# Minibinder mutants against a Streptomyces DUF5063 protein

The target is a DUF5063 domain-containing protein from Streptomyces.

Target sequence: MSDFEENARRSVIVHLHHAYLHLVAVCANLPVPISLPEDFEPRETVAVLERVAEISDDQPMPEDQQADLFTGAIMILAATDLVAAMNARFVEWRPMAAMATLEVALDALHDLMEWQAEND

Starting binder sequence: KKKKKKKEKKKLKKKKIKKLIDLIDDILDKADDDDKDAVDDLKEVVEEFKKEDSKANIYKIMMVLWKFDGIDQEVIQKASDLAFDIIML

Computed backbone of the complex, before any changes:
């Protein structure tokens, strides 16, 4: 059980960081670029993620791409909350919820990155 | 372009699934008595996955991999990461 918690937590943190770096790259290539810190610090990134979600509909790009940016930011934020919940009280299903949340974030960011490559 | 990308992703997915099965077989060979319950669970979820390679079954594999105690954590993490890579394809 303790190794389950450690393995699950490690996996979630690795993929959370990976998703955040995708967001950093996406934001650097937006029509109005946003420079995000590359160092992922969970406490510090909440404000960053909230800001990106807030201004996603101000980007001069189609509604689908605005939605992709919003989804990427908000779902990484949601995964950050799930990690905090895991640290406060571990329950067996929570790591899976975090991974599924990160899947949604990465799907959106991947779609946006494809649009960026096609419209570069 | 989308047709070529979809075909290439499907081919890559099949290759990654073969690699995942190989990693799982290695884990099952190396596991000891400390992981007996996890071994039984892994065999069961792998058989379900072979019948249907759905995302749900891959997530079940990830959860069971996390149960292993007597296996090198890097090996567990490598298999878990590969499972998530397949989900993202």
């Amino acid at each position: 059980m303790s190794d389950f918690e450690e393995n699950a937590r490690r996996s979630v943190i690795v993929h959370l960081h990976h998703a955040y770096l995708h967001l950093v790259a996406v934001c650097a290539n937006l029509p109005v670029p946003i420079s995000l810190p590359e160092d992922f610090e969970p406490r510090e990134t909440v404000a960053v993620l909230e800001r990106v979600a807030e201004i996603s509909d101000d980007q001069p790009m189609p509604e689908d791409q605005q939605a992709d940016l919003f989804t990427g930011a908000i779902m990484i934020l949601a995964a950050t909350d799930l990690v905090a919940a895991m640290n406060a009280r571990f329950v067996e299903w929570r790591p899976m919820a975090a991974m599924a949340t990160l899947e949604v974030a990465l799907d959106a960011l991947h779609d946006l990155m494809e649009w960026q490559a096609e419209n570069d | 372009k989308k047709k070529k990308k979809k075909k290439e992703k499907k081919k890559l997915k099949k290759k990654k699934i073969k690699k995942l099965i190989d990693l799982i077989d290695d884990i099952l060979d190396k596991a000891d008595d400390d992981d007996k319950d996890a071994v039984d669970d892994l065999k069961e979820v792998v058989e379900e996955f072979k019948k249907e390679d759905s995302k749900a079954n891959i997530y079940k594999i990830m959860m069971v991999l996390w149960k292993f105690d007597g296996i090198d954590q890097e090996v567990i993490q490598k298999a878990s990461d590969l499972a998530f890579d397949i989900i993202m394809l």

Every structure and effect described here is a computational prediction, not a measurement.

## 1. Mutant p.Glu74Asp

The binder replacement p.Glu74Asp makes no appreciable difference in the prediction. Glu74, in the binder's fourth helix, has no consistent partner on the target, whereas the shorter aspartate forms a salt bridge with the target's Arg10. Binder Asp81 also settles against target His15. An extra ion pair looks attractive, but near solvent it may do little more than repay the cost of displacing water. The starting design remains the parent.

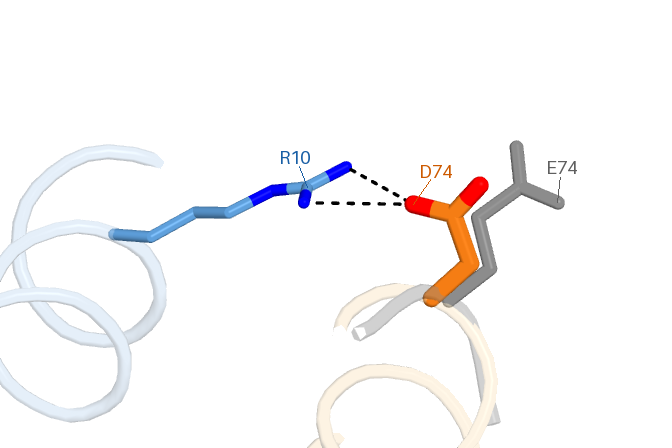
The p.Glu74Asp replacement beside target Arg10, with the old side chain in gray, the new one in orange and target residues in blue. The close-ups each come from a single predicted structure, whose polar contacts are dashed; some don't hold up in repeat predictions, and the text doesn't count them.

## 2. Mutant p.Gln77Leu

With p.Gln77Leu, the binder comes out ahead in the prediction. Gln77, also in helix 4, rests against the target's Ser11, while leucine lies against target Asn7 and Arg10. Those residues are polar at their tips, but the carbon atoms nearer the backbone offer a surface that a hydrophobic side chain can cover, which plausibly explains the gain.

Elsewhere, binder Met63 moves from target Met96 to Phe4, binder Asp81 meets target His15, and binder Ser80 loses its hydrogen bond to target Ser11. This mutant becomes the parent.

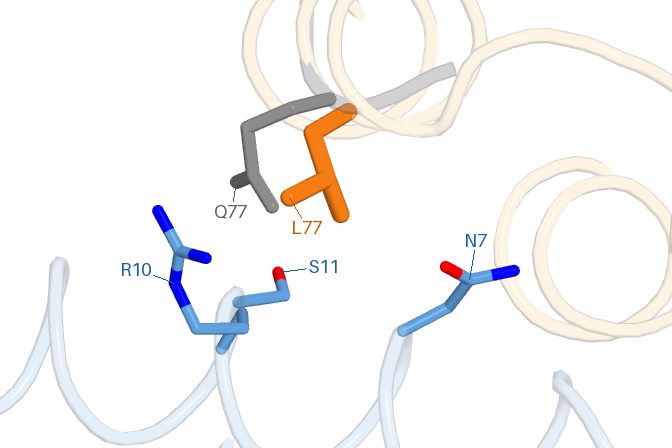
The p.Gln77Leu replacement with target Asn7, Arg10 and Ser11.

## 3. Mutant p.Lys67Arg

The p.Lys67Arg mutant performs on a par with the parent in silico. Position 67 is in the binder's third helix, and either side chain leans on the target's Phe4. Both offer a run of methylenes ending in a positive charge, so they probably do much the same job. Binder Met63 switches back from target Phe4 to Met96. Lys67 is retained.

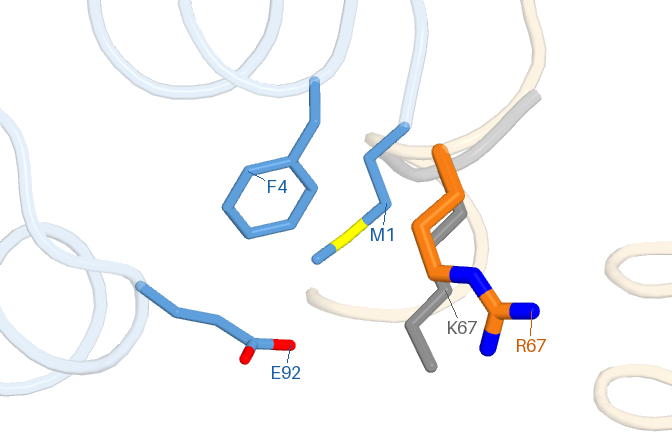
The p.Lys67Arg replacement with target Met1, Phe4 and Glu92.

## 4. Mutant p.Leu77Met/p.Met88Leu

The double mutant p.Leu77Met/p.Met88Leu outperforms the parent in silico. Both sites lie in helix 4. Met77 keeps leucine's contacts with target Asn7 and Arg10 and also reaches Ser11, as suits a longer, more flexible side chain. Leu88 stays against target Glu103 and Leu106 but gives up methionine's contact with Asp107.

Binder Phe84 now extends to target Leu102, and binder Met63 adds a contact with target Met96. A closer fit along helix 4 is a reasonable interpretation, though the credit cannot be divided between the replacements. Both pass into the new parent.

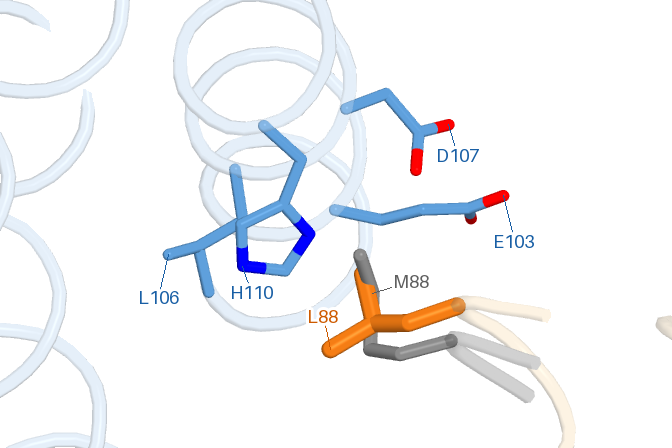
The p.Met88Leu replacement with target Glu103, Leu106, Asp107 and His110.

## 5. Mutant p.Tyr59Trp/p.Phe84Val

Combining p.Tyr59Trp/p.Phe84Val is expected to hurt severely. In the parent, Tyr59 of helix 3 covers target Met96, Met99 and Ala100 and hydrogen-bonds to Glu103. Phe84 of helix 4 sits among target His15, Met99, Leu102, Glu103 and Leu106. The two rings thus share Met99 in a largely hydrophobic patch.

The mutant cannot be placed reliably on the target, so there are no new contacts to interpret. Tryptophan is bulkier than tyrosine and lacks its hydroxyl, and valine fills far less space than phenylalanine. Either could be responsible, and neither is kept.

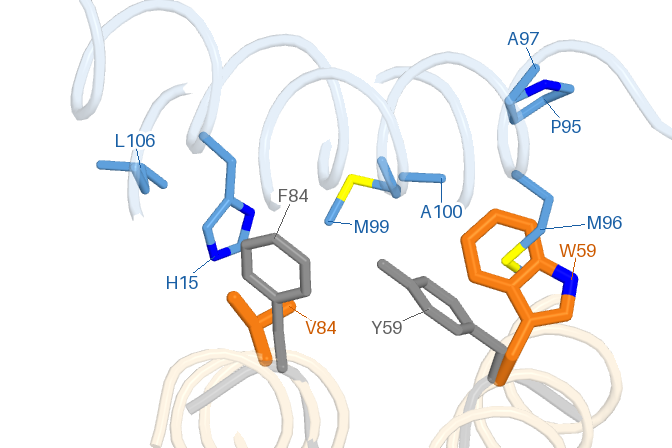
The p.Tyr59Trp/p.Phe84Val mutant laid onto the parent's pose, with target His15, Pro95, Met96, Ala97, Met99, Ala100 and Leu106.

## 6. Mutant p.Lys55Gln/p.Tyr59Leu

The p.Lys55Gln/p.Tyr59Leu mutant comes out far behind in the prediction. In the parent, these helix 3 residues both engage the target's Glu103, Lys55 through a salt bridge and Tyr59 through a hydrogen bond. Neutral Gln55 only grazes target Ala100 and Glu103, and Leu59 makes just glancing contact with target Met96 and Met99. Binder Gln73 also loses its hold on target Arg10.

Taking two polar partners from a carboxylate while shrinking the hydrophobic cover beside it is probably costly on both counts. The parent stays.

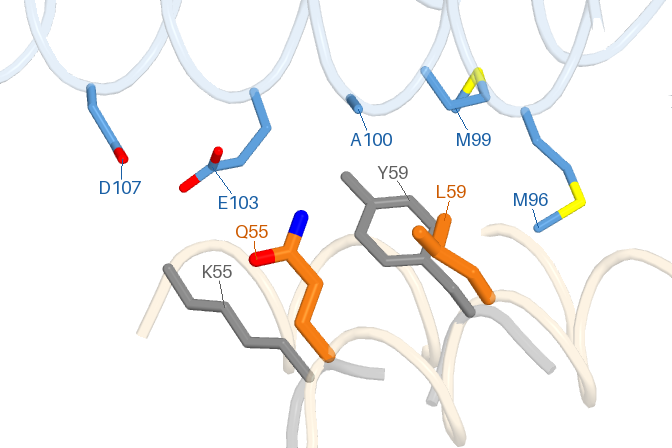
The p.Lys55Gln/p.Tyr59Leu replacements with target Met96, Met99, Ala100, Glu103 and Asp107.

## 7. Mutant p.Trp66Arg/p.Met77Glu

In silico, p.Trp66Arg/p.Met77Glu underperforms by a wide margin. Trp66, in helix 3, spans two stretches of the target: Phe4, Asn7, Ala8 and Ser11 in one, and Pro95, Met96 and Met99 in the other. It also has a backbone hydrogen bond with target Asn7, while binder Met77 covers target Asn7, Arg10 and Ser11.

No dependable binding arrangement emerges for the mutant. Two nonpolar side chains have become charged, and burying those charges would be expensive, although the pair does not isolate either effect. Both replacements are dropped.

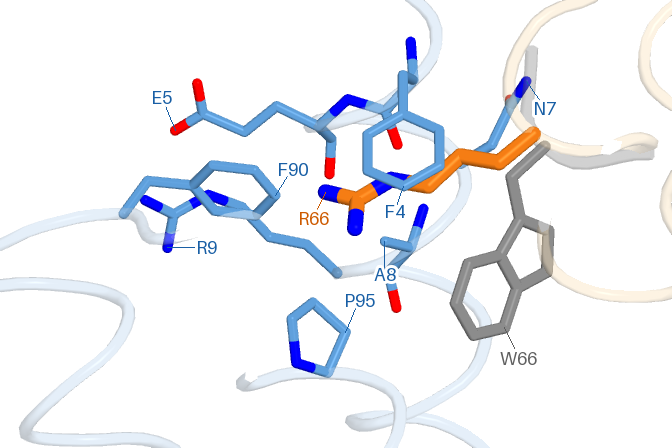
The p.Trp66Arg replacement, with the mutant laid onto the parent's pose, among target Phe4, Glu5, Asn7, Ala8, Arg9, Phe90 and Pro95.

## 8. Mutant p.Ala56Lys/p.Phe68Leu

Together, p.Ala56Lys/p.Phe68Leu are expected to help. Position 56 in helix 3 has no regular target contact as either alanine or lysine. Phe68, in the loop between helices 3 and 4, has a backbone hydrogen bond with target Asn7, whereas Leu68 merely brushes target Asp3 and Asn7.

These contacts do not explain the gain, but the neighbors offer a clue. Binder Lys67 now forms a salt bridge with Glu92 in a target loop, and binder Gly70 gains a backbone hydrogen bond with target Asp3. Binder Asp69 no longer presses against Asp3, though the like charges remain close. The loop may be better seated, and added positive charge may suit this acidic target. The mutant takes over as parent.

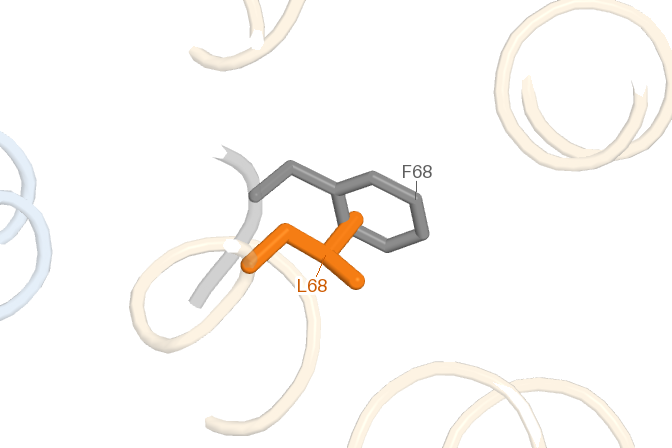
The p.Phe68Leu replacement, with no target residue near enough to be drawn.

## 9. Mutant p.Phe84Tyr

The prediction is essentially unchanged by p.Phe84Tyr. Tyrosine keeps the ring against target His15 and Met99 and adds hydrogen bonding to the target backbone at Met99 and Glu103. It loses phenylalanine's packing with target Leu102, Glu103 and Leu106. The polar gain seems to offset the nonpolar loss, and the parent keeps Phe84.

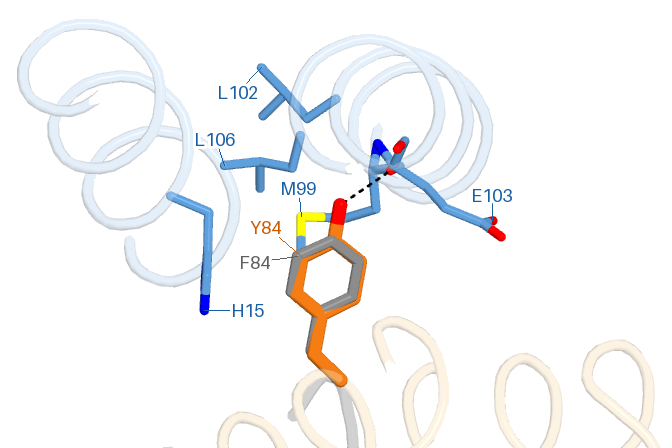
The p.Phe84Tyr replacement with target His15, Met99, Leu102, Glu103 and Leu106.

## 10. Mutant p.Asp69Asn/p.Phe84Ser

With p.Asp69Asn/p.Phe84Ser, the binder falls far behind in the prediction. Its position on the target becomes uncertain. Asparagine at loop position 69 should remove the repulsion with target Asp3, but serine at 84 is much too small to fill the space between target His15, Met99 and Leu106. Loss of the ring is the likelier cause, and any benefit from Asn69 is hidden. Neither replacement is carried forward.

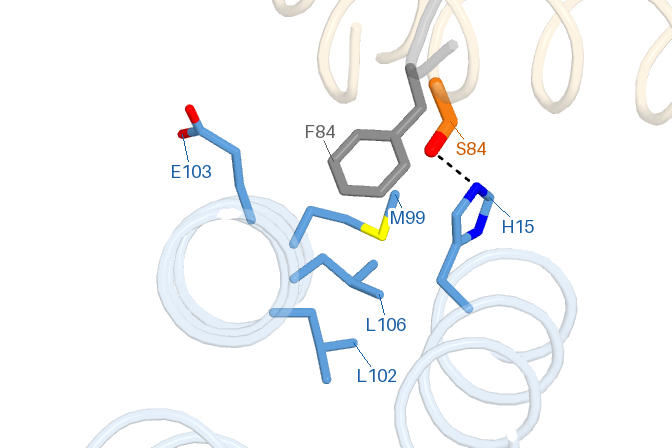
The p.Phe84Ser replacement with target His15, Met99, Leu102, Glu103 and Leu106.

## 11. Mutant p.Phe84Glu

On its own, p.Phe84Glu is expected to hurt badly. Again the model finds no trustworthy placement. Glutamate would bring a carboxylate into the hydrophobic site formed by target Met99, Leu102 and Leu106, next to the negatively charged Glu103. Here a change at 84 alone is enough to undo the predicted interface. Taken with the tyrosine, valine and serine mutants, this suggests a preference for an aromatic ring. Phe84 stays.

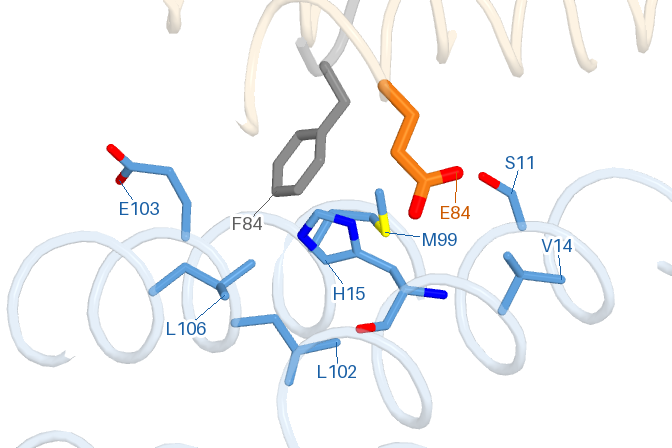
The p.Phe84Glu replacement with target Ser11, Val14, His15, Met99, Leu102, Glu103 and Leu106.

## 12. Mutant p.Ile76His/p.Asp81Gln

The helix 4 pair p.Ile76His/p.Asp81Gln strongly underperforms in silico. His76 touches target Asn7, as isoleucine does. Gln81 only skims target Val14 and His15, whereas Asp81 rests against His15.

Binder Gln73 loses its hydrogen bonds to target Asn7 and Arg10, and binder Lys67 no longer lies along target Glu92. New contacts appear from binder Leu68, Asp69 and Met77 to target Asn7, Asp3 and Val14, respectively, but apparently do not compensate. The disrupted hydrogen bonding may matter most. The parent is unchanged.

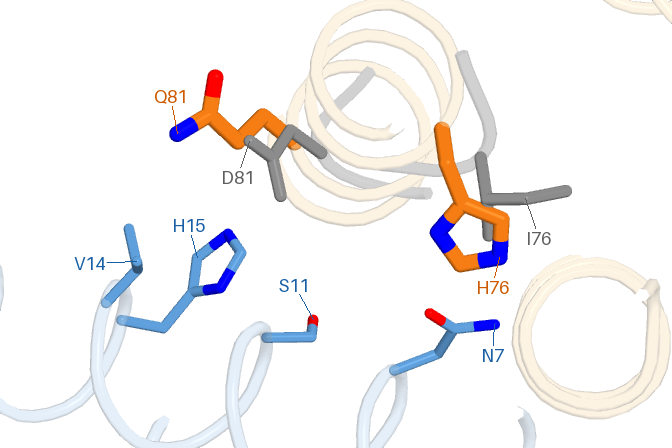
The p.Ile76His/p.Asp81Gln replacements with target Asn7, Ser11, Val14 and His15.

## 13. Mutant p.Gln73Met/p.Asp81Glu

The p.Gln73Met/p.Asp81Glu mutant comes out behind in the prediction. Gln73, in helix 4, hydrogen-bonds to target Asn7 and Arg10 and to the backbone of Glu6. Methionine lies against Glu6 and Arg10 but cannot reproduce the amide's bonds. Glu81 keeps aspartate's charge yet hardly meets target His15, and binder Met63 picks up target Glu92.

Unlike position 77, position 73 appears to need a polar group, although the change at 81 may share the blame. Both replacements are set aside.

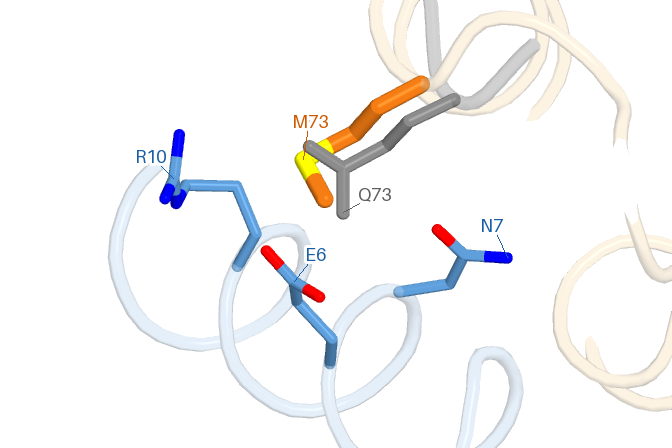
The p.Gln73Met replacement with target Glu6, Asn7 and Arg10.

## 14. Mutant p.Tyr59Trp/p.Asp81His

A large loss in silico follows p.Tyr59Trp/p.Asp81His. Trp59 still covers target Met96, Met99 and Ala100 and touches Glu103, but tyrosine's hydrogen bonds to Glu103 and the Met99 backbone are gone. Binder Lys55 also stops lying against target Glu103. His81 contacts target His15, as aspartate does.

Aromatic bulk alone may therefore be insufficient at 59, though histidine at 81 could also contribute to the loss. The parent is retained.

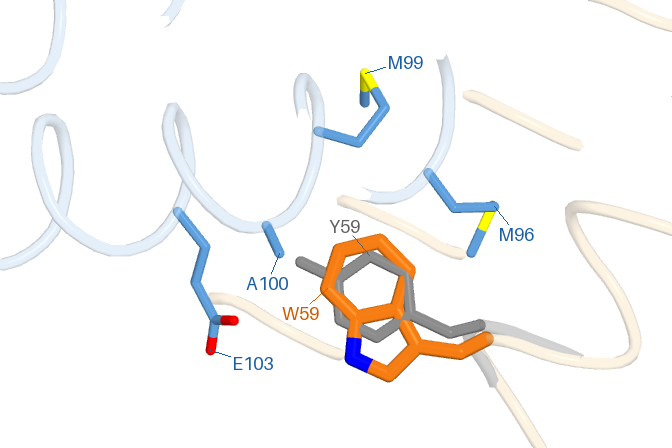
The p.Tyr59Trp replacement with target Met96, Met99, Ala100 and Glu103.

## 15. Mutant p.Leu68Tyr/p.Asp81Pro

The pair p.Leu68Tyr/p.Asp81Pro is expected to hurt considerably. Tyr68 scarcely reaches target Asn7, much like leucine, and Pro81 has only slight contact with target His15. Proline lacks a backbone amide hydrogen and may distort helix 4 shortly before Phe84.

The interface shifts more widely too. Binder Tyr59 loses its packing with target Met99 and Ala100, and binder Lys9 replaces Lys5 in a salt bridge to target Glu114. New hydrogen bonds link binder Trp66 and Ser80 to target Ser11 and His15, respectively, but do not rescue the mutant, which is discarded.

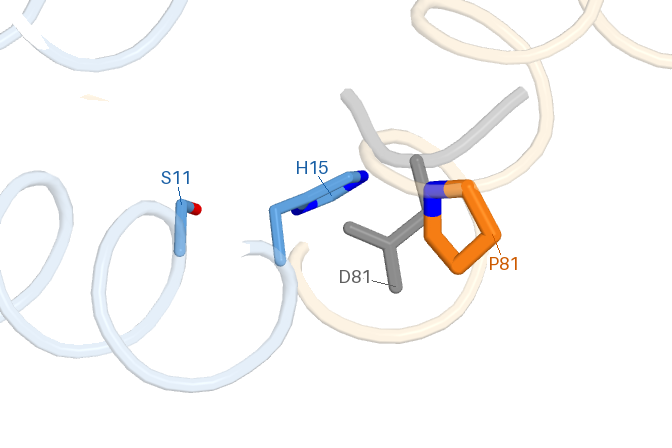
The p.Asp81Pro replacement with target Ser11 and His15.

## 16. Mutant p.Tyr59Val

The single replacement p.Tyr59Val leaves the binder far behind in the prediction. No well-defined complex results. Valine is presumably too short to cover target Met96, Met99 and Ala100, and its side chain cannot hydrogen-bond to Glu103. This isolates the importance of position 59 and agrees with the leucine and tryptophan mutants, which also lack the hydroxyl. Tyr59 stays.

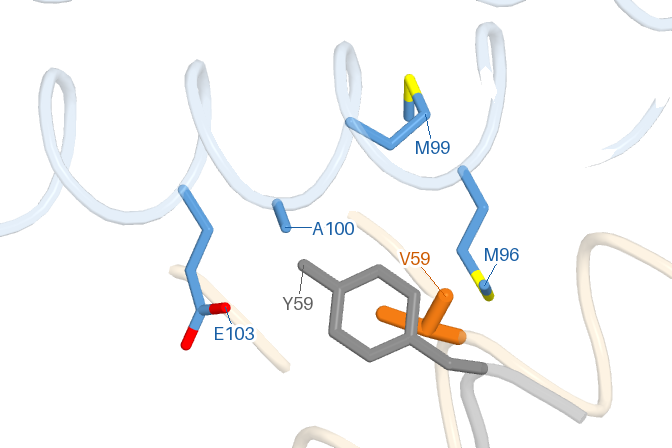
The p.Tyr59Val replacement with target Met96, Met99, Ala100 and Glu103.

## The resulting design

The best design is mutant 8, which carries p.Ala56Lys/p.Phe68Leu/p.Gln77Met/p.Met88Leu relative to the start. It comes out far ahead of the starting binder in the prediction, with a confidently modelled interface.

Final binder sequence: KKKKKKKEKKKLKKKKIKKLIDLIDDILDKADDDDKDAVDDLKEVVEEFKKEDSKKNIYKIMMVLWKLDGIDQEVIMKASDLAFDIILL

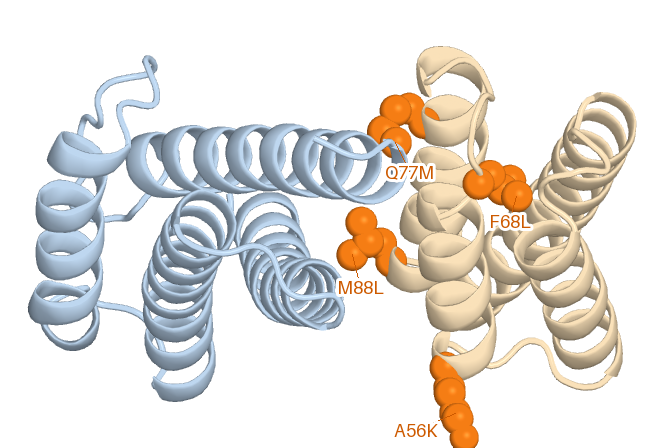
The final complex, with the target in pale blue, the binder in pale orange and side chains that differ from the start as orange spheres.

## What this target wants

The predictions favor three binder aromatics gathered around the target's Met99. Position 59 does best as tyrosine, combining hydrophobic cover with hydrogen bonding, and position 84 accepts phenylalanine or tyrosine. Trp66 spans the target's Phe4 and Pro95 regions, although its replacement is tested only in a pair.

Around this core, the predictions favor leucine or methionine at binder position 77, against target Asn7 and Arg10. The best design also has Gln73 hydrogen-bonded to those residues, Leu88 against target Leu106, and Lys55 and Lys67 paired with target Glu103 and Glu92. Lys56 and Leu68 are supported only in combination.

Small or acidic residues at 84, loss of tyrosine at 59 and simultaneous charges at 66 and 77 are all expected to hurt. Asp81 is prudent to keep, since every mutant altering it underperforms in silico, though always alongside another replacement. An added salt bridge or hydrogen bond does not by itself ensure a predicted gain, particularly when the aromatic core loses its fit.